# Fitting a helical minibinder to an Mth938 domain-containing protein

A surface that mixes exposed hydrophobic side chains with arginines poses a double problem: a partner must cover the nonpolar groups without stripping the charges of water and offering nothing in return. The target here, an Mth938 domain-containing protein from flatworms (Platyhelminthes), presented such a site, built mostly of loops.

Target sequence: MTQVSPRITNMSWGSITVESIENGKINPNETVTYRDAKLWPGGSRAWDWTETGTGHMGGIQPTDVDELIAYSPDTVVLTRGVLYVLQVPESTQAYVREKLPGVELIVENSRSALATYNAKVDQGKRVAALIHTTC

Starting minibinder, 83 residues: QNYFERTAGSFKTERQLAEAVNRIADEYERKDAEIEARIARGSGRERRRAERELRRLEREAGPDALSAERLYDRMRAERLARQ

Folding the sequences together gives this model.
């Protein structure tokens, strides 16, 4: 039942590294690196914008967050990019709150979001996130 | 012409580019924080002025961000091609 969210161990322009999780537990000997990432309680994967057709101006779409919602997070972090170019439409924010009643929804630039995300994970929250490491 | 267009040839590594992006991001974050504080405490004309300044700041960030992304992708592609 209790699956941990991976901590972010490093982030720079174009790169994010997170803890590897196997069988719901942190694997202390491994990390995983992505260009952009989806993170959730129990795992992570590459966030590939071609899967949903996401772009900077149209912003994060409901379809981008569906996978996060499936893991029933209590905290969702959506990032605007390092330089604030990625939009997070109000319609997407409303969709998240509709699907996850009571969720703590956080929208921040990507550098601030690293600290916020890790703080929530350290508090024992079930955190899911979309992390854009450029724009 | 934005900073990254003017300086594209000066970066030898992806790390150097990332450091330059961080310096630019620090400036944008400082400006954003100042403007957001004015929006939060202002009303009427003062709030609307700050909101216009925020939209201008975001418009100015776009070209820098996109140029840095393109440059990063080009540098990475060139590095991988040499492997």
């Amino acid at each position: 039942m209790t699956q941990v969210s991976p901590r972010i161990t490093n982030m720079s322009w174009g790169s994010i590294t997170v803890e590897s999780i196997e069988n719901g537990k942190i694997n202390p000997n491994e990390t995983v690196t992505y260009r952009d990432a989806k993170l959730w309680p129990g795992g992570s994967r590459a966030w590939d914008w071609t899967e949903t057709g996401t772009g900077h101006m149209g912003g994060i779409q409901p379809t981008d967050v569906d996978e996060l919602i499936a893991y029933s997070p209590d905290t969702v972090v959506l990032t605007r990019g390092v330089l604030y170019v990625l939009q997070v439409p109000e319609s997407t924010q409303a969709y998240v709150r509709e699907k996850l009643p009571g969720v703590e929804l956080i929208v921040e630039n990507s550098r601030s979001a690293l600290a916020t995300y890790n703080a929530k994970v350290d508090q024992g929250k079930r955190v899911a996130a979309l992390i854009h490491t450029t724009c | 012409q934005n900073y990254f267009e003017r300086t594209a040839g000066s970066f030898k590594t992806e790390r150097q580019l990332a450091e330059a992006v961080n310096r630019i991001a620090d400036e944008y974050e400082r400006k954003d924080a100042e403007i957001e504080a004015r929006i939060a405490r202002g009303s009427g004309r003062e709030r609307r002025r700050a909101e216009r300044e925020l939209r201008r700041l975001e418009r100015e960030a776009g070209p820098d961000a996109l140029s840095a992304e393109r440059l990063y992708d080009r540098m990475r592609a060139e590095r991988l091609a040499r492997q």

All structures and binding effects were computed, not measured. Each variant carried two mutations in the binder and was compared with the working design, the best one up to that point.

## Around the target's Leu83 and Trp13

The first variant combined A25N and A61Y. Ala25, on binder helix 2, had grazed the target's Val82, Leu83 and Arg111, while Ala61, on helix 3, had grazed its Leu83 and Val85. Predicted affinity fell sharply, and no reliable model of the complex emerged. The larger side chains may have crowded this loop, but neither could be blamed alone.

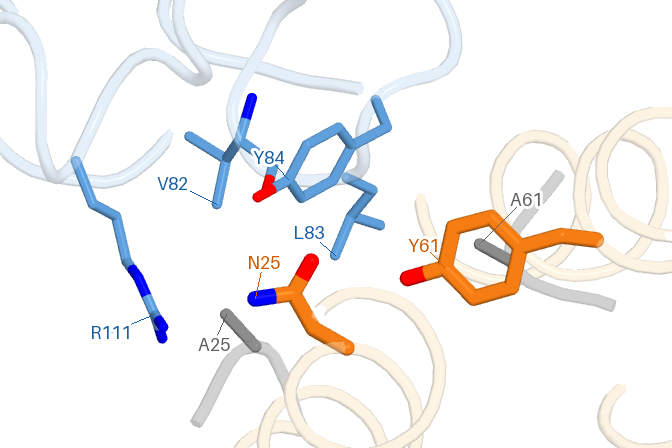
A25N and A61Y near target Val82, Leu83, Tyr84 and Arg111, with old side chains gray, new ones orange and target residues blue. Dashes in these pictures mark polar contacts in a single prediction; the description keeps to bonds found in a majority of the models.

E58R and Y72L both lay on helix 3. Glu58 had formed a salt bridge with target Arg80, and Tyr72 had rested against target Trp13 and Gly14, hydrogen bonding to the latter's backbone. Predicted binding was much stronger, and this variant became the working design.

Leu72 kept the contact with target Trp13, binder Leu17 joined it, and binder Arg76 took over the Gly14 hydrogen bond, despite coming close to the target's positive Arg35. Arg58 lay against target Tyr84, also near a like charge, Arg80. The smaller leucine may have let the helices settle around the tryptophan, although the two mutations were not tested separately.

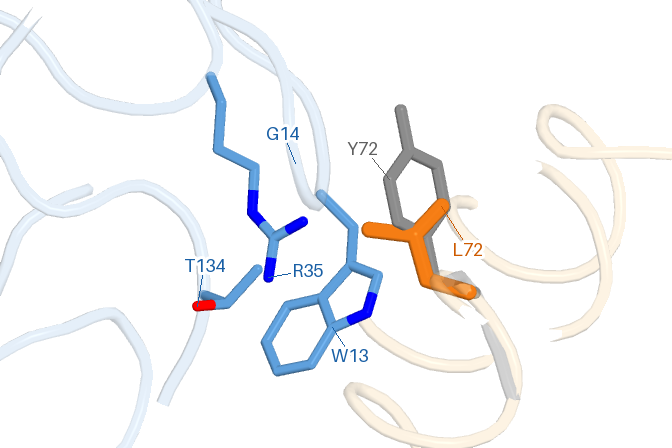
Y72L beside target Trp13, Gly14, Arg35 and Thr134.

Next, V21A shortened a helix 2 side chain touching target Trp13, and A61Y enlarged one now touching target Leu83. The pair came out behind in the prediction. Both positions kept their partners, and binder Glu29 and Leu66 gained contacts. However, binder Leu17 left target Trp13, binder Arg58 left target Tyr84, and binder Asn22 lost its backbone hydrogen bond to target Arg111, suggesting a less favorable seating of the helices.

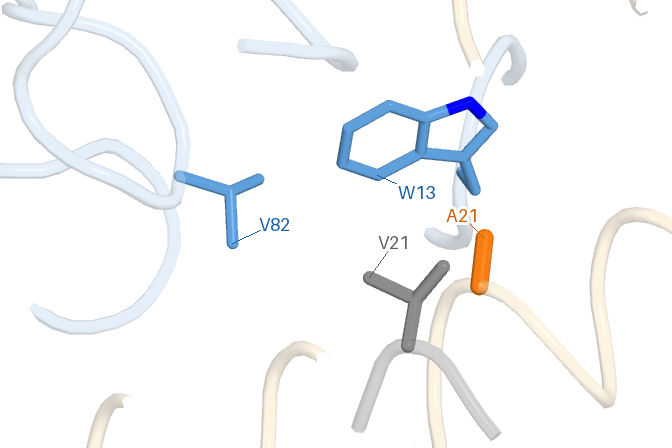
V21A beside target Trp13 and Val82.

## Between the target's Trp13, Arg35 and Arg111

V21G removed the same valine side chain, while E69D shortened Glu69 on helix 3, which had formed a salt bridge with target Arg35, hydrogen bonded to its Thr134 and lain against its Thr134 and Cys135. The combination was predicted to be very harmful, leaving the binder's placement uncertain. Glycine tends to loosen helices, and aspartate may have kept the charge without the necessary reach.

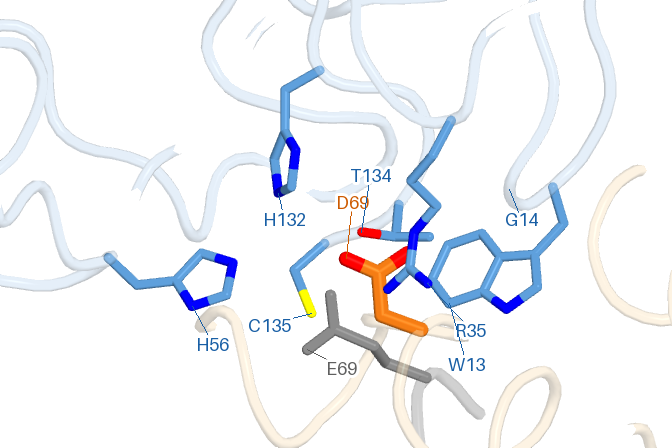
E69D superimposed on the earlier pose, near target Arg35, Thr134 and Cys135.

A25Y and A68W introduced two aromatic rings. Ala25 had sat against target Arg111, and Ala68 had touched target Trp13 and made a backbone hydrogen bond to it. Predicted affinity fell steeply. Tyr25 hydrogen bonded to Trp13 and reached target Val82 and Leu83, but Trp68 lacked the backbone bond, as did binder Asn22 with Arg111, and binder Ala65 left Leu83. The rings probably gained their contacts at the expense of a close fit.

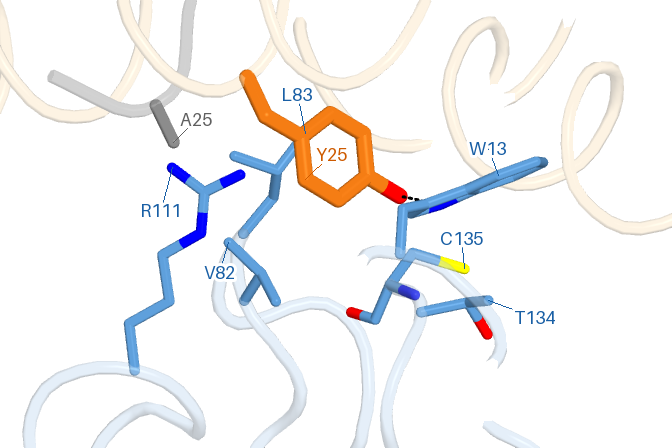
A25Y among target Trp13, Val82, Leu83 and Arg111.

D26P and E69K replaced two acids: Asp26 on helix 2, salt-bridged to target Arg111, and Glu69, paired with target Arg35. This variant came out far behind in the prediction, with no dependable binding geometry. Proline could have distorted the helix, and lysine would have presented a positive charge to an arginine.

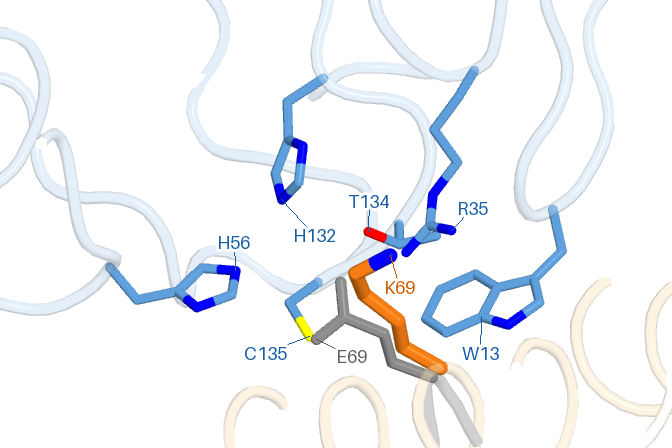
E69K superimposed on the earlier pose, near target Arg35, His56 and Thr134.

E69K was also paired with L17G, which removed a helix 2 leucine lying against target Trp13. Predicted binding was much weaker, and the complex could not be modelled with confidence. The shared charge reversal was a plausible cause, though lost cover for the tryptophan may have contributed.

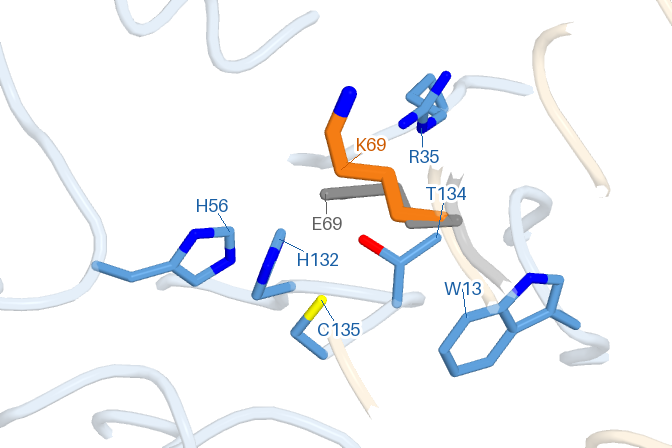
E69K overlaid on the earlier pose, with target Trp13, Arg35 and Cys135.

V21A and A25I moved bulk one turn along helix 2, from the valine touching target Trp13 to the alanine touching target Arg111. The exchange was predicted to be harmless but offered no clear gain, so it was not kept. Ile25 reached target Trp13 and Leu83 as binder Ala21 and Leu17 let go of the tryptophan. Binder Asn22 lost its bonds to Arg111, while binder Glu36 gained one to target Tyr84. Gains and losses apparently balanced, perhaps because the smaller Ala21 made room for isoleucine.

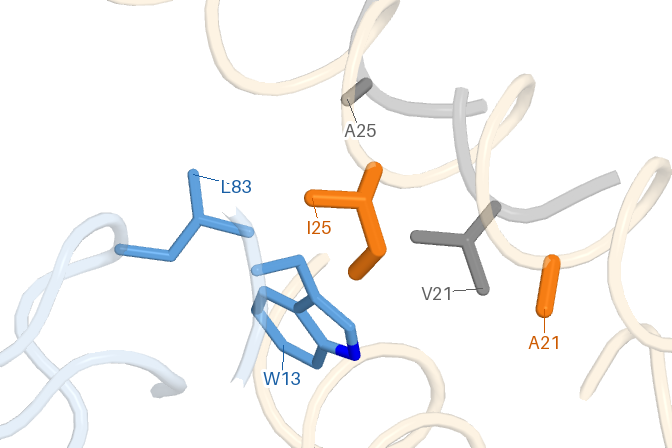
A25I and V21A near target Trp13 and Leu83, with the old binder superimposed on the new pose.

A25L replaced the same alanine beside target Arg111, and D73A removed a helix 3 salt bridge to target Arg35. Predicted affinity fell a long way, and no trustworthy pose remained. Leucine may have fitted poorly with binder Val21 still present, or the missing ion pair may have been responsible.

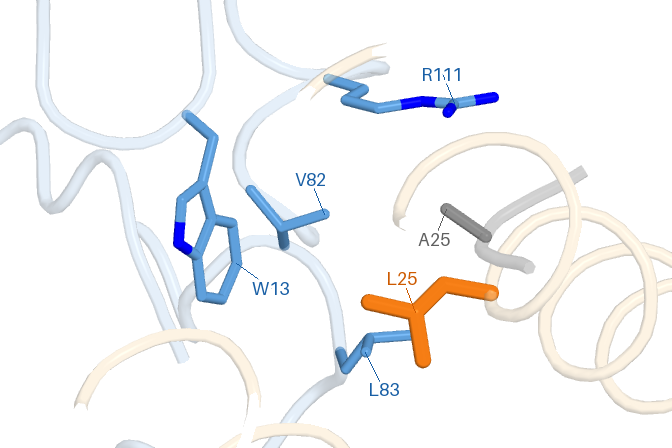
A25L overlaid on the earlier pose, among target Trp13, Val82, Leu83 and Arg111.

## Opposite the target's Arg111

D26Q neutralized the aspartate paired with target Arg111, and A61Y replaced the alanine against target Leu83. Together they were predicted to be strongly harmful. Gln26 only brushed the arginine, Tyr61 found no steady partner, and binder Asn22 and Arg58 each lost a contact. An amide seemed a poor substitute for the carboxylate, although the tyrosine may have shared the cost.

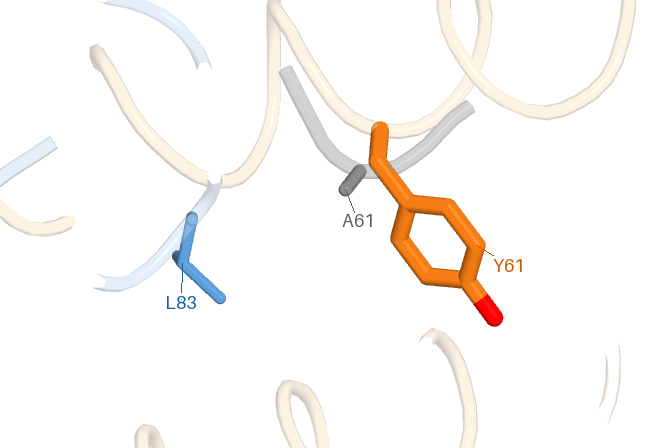
A61Y beside target Leu83.

In another variant, D26Q accompanied V21G, altering the contacts with target Arg111 and Trp13 respectively. Predicted binding was far weaker, with no well-defined complex. Helix 2 had probably given up both an electrostatic and a hydrophobic anchor.

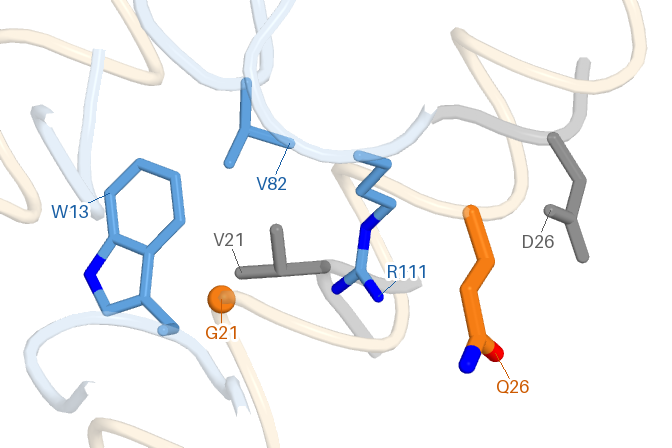
V21G and D26Q with target Trp13, Val82 and Arg111.

A25L and D26Y enlarged two neighbors that had both engaged target Arg111, one by packing and one by charge. The prediction put this variant far behind and gave it no reliable placement. Tyrosine could not supply the salt bridge, and the added bulk may have obstructed the helix's approach.

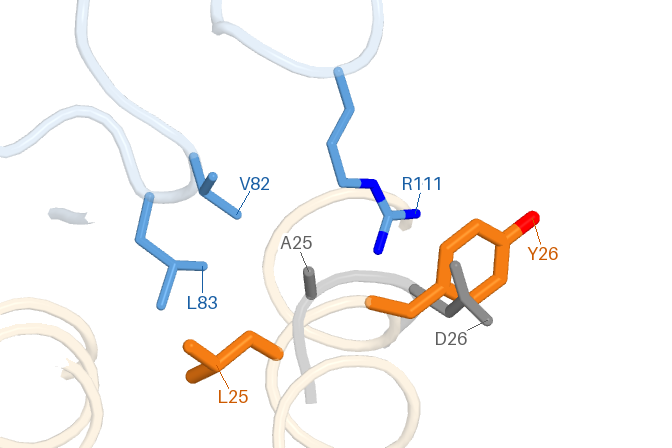
A25L and D26Y superimposed on the earlier pose, near target Val82, Leu83 and Arg111.

## Along binder helix 3

R58L and R76Q removed positive charges near target Arg80 and Arg35. Arg58 had also touched target Tyr84, and Arg76 had hydrogen bonded to the backbone of target Gly14. Predicted affinity fell. Leu58 still met Tyr84, but Gln76 lost the hydrogen bond and merely skimmed Arg35. That bond may have been worth more than any relief from repulsion.

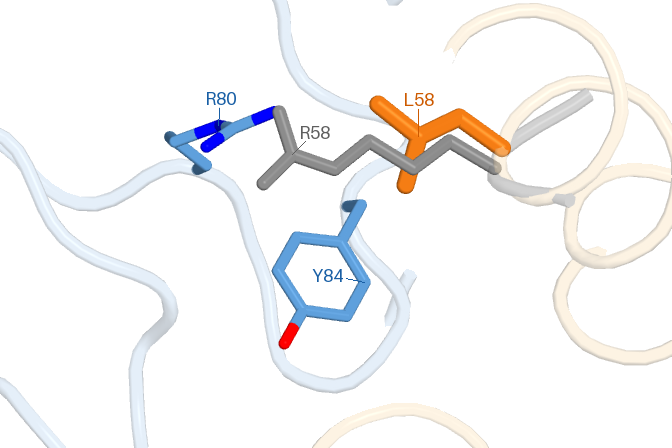
R58L beside target Arg80 and Tyr84.

D26W and R76H put rings in place of the binder's partners for target Arg111 and Gly14. They were predicted to be severely harmful, and the resulting model was too uncertain to read. Loss of the salt bridge was a likely factor, consistent with the other replacements of Asp26.

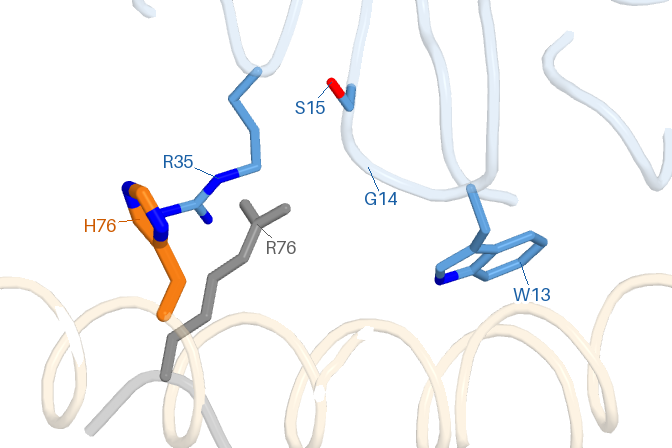
R76H overlaid on the earlier pose, near target Trp13, Gly14, Ser15 and Arg35.

L17V trimmed the leucine on target Trp13, while E69P replaced the glutamate contacting target Arg35, Thr134 and Cys135. Predicted binding became much weaker, and no convincing complex formed. Proline presumably sacrificed the glutamate's polar contacts and disturbed helix 3 as well.

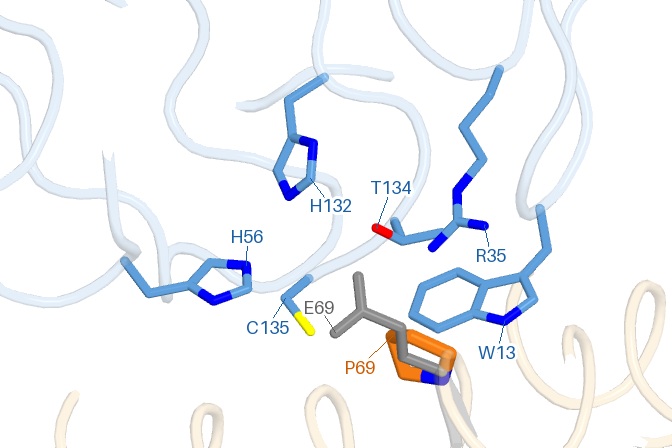
E69P superimposed on the earlier pose, with target Arg35, Thr134 and Cys135.

## The rim at the target's Tyr84 and Val85

D32W on helix 2 and G62W on helix 3 replaced residues that had scarcely reached target Tyr84 and Val85, respectively. Predicted affinity rose, and both mutations entered the working design. Trp32 lay against target Arg80 and Tyr84, and Trp62 against target His56 and Val85. Binder Tyr28 and Glu29 also closed on Tyr84, while binder Arg58, Ala61 and Leu66 each gave up a packing contact. The broad indole rings probably covered surface that had been left open, though their separate contributions remained unknown.

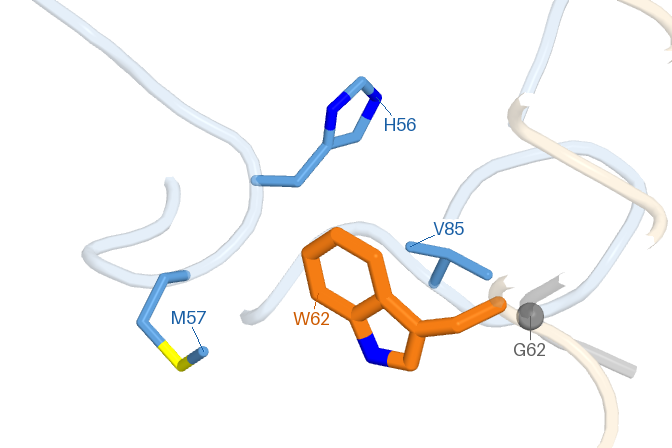
G62W beside target His56, Met57 and Val85.

## The interface as a whole

The best design carried E58R, Y72L, D32W and G62W, and came out far ahead of the start in the prediction, with a confidently modelled interface.

Final sequence: QNYFERTAGSFKTERQLAEAVNRIADEYERKWAEIEARIARGSGRERRRAERELRRLRREAWPDALSAERLLDRMRAERLARQ

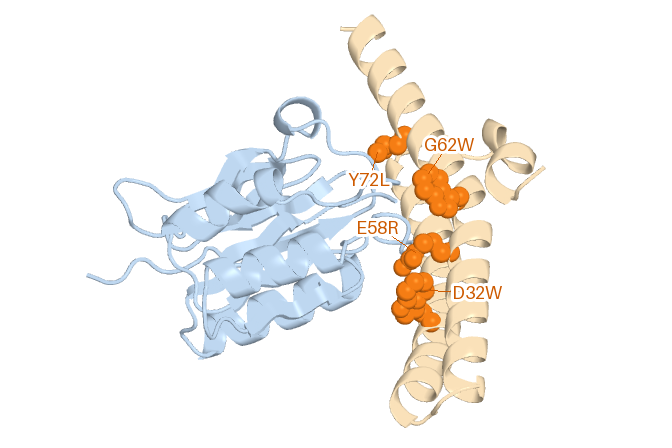
The final complex, with the target pale blue, the binder pale orange and side chains that differ from the start as orange spheres.

The predictions favored compact nonpolar side chains around target Trp13, supplied by binder Leu17, Val21, Ala68 and Leu72. They also favored acids facing two target arginines: binder Asp26 and Glu29 opposite Arg111, and binder Glu69 and Asp73 opposite Arg35. Hydrogen bonds from binder Asn22 to target Arg111 and from binder Arg76 to target Gly14 completed this center. At the rim, the preferred binder had tryptophans at positions 32 and 62, along with Arg58, which bonded to the backbone of target Tyr84 despite a nearby like charge.

Because mutations came in pairs, the cautions rested on patterns. The predictions disfavored variants that replaced binder Asp26, Glu69 or Asp73, put glycine or proline into the contacting helices, or placed tyrosine at 61 or tryptophan at 68. Position 25 was best left small, with isoleucine tolerated alongside V21A. Overall, they favored a close-fitting center with its salt bridges intact, and aromatic bulk where the rim had room for it.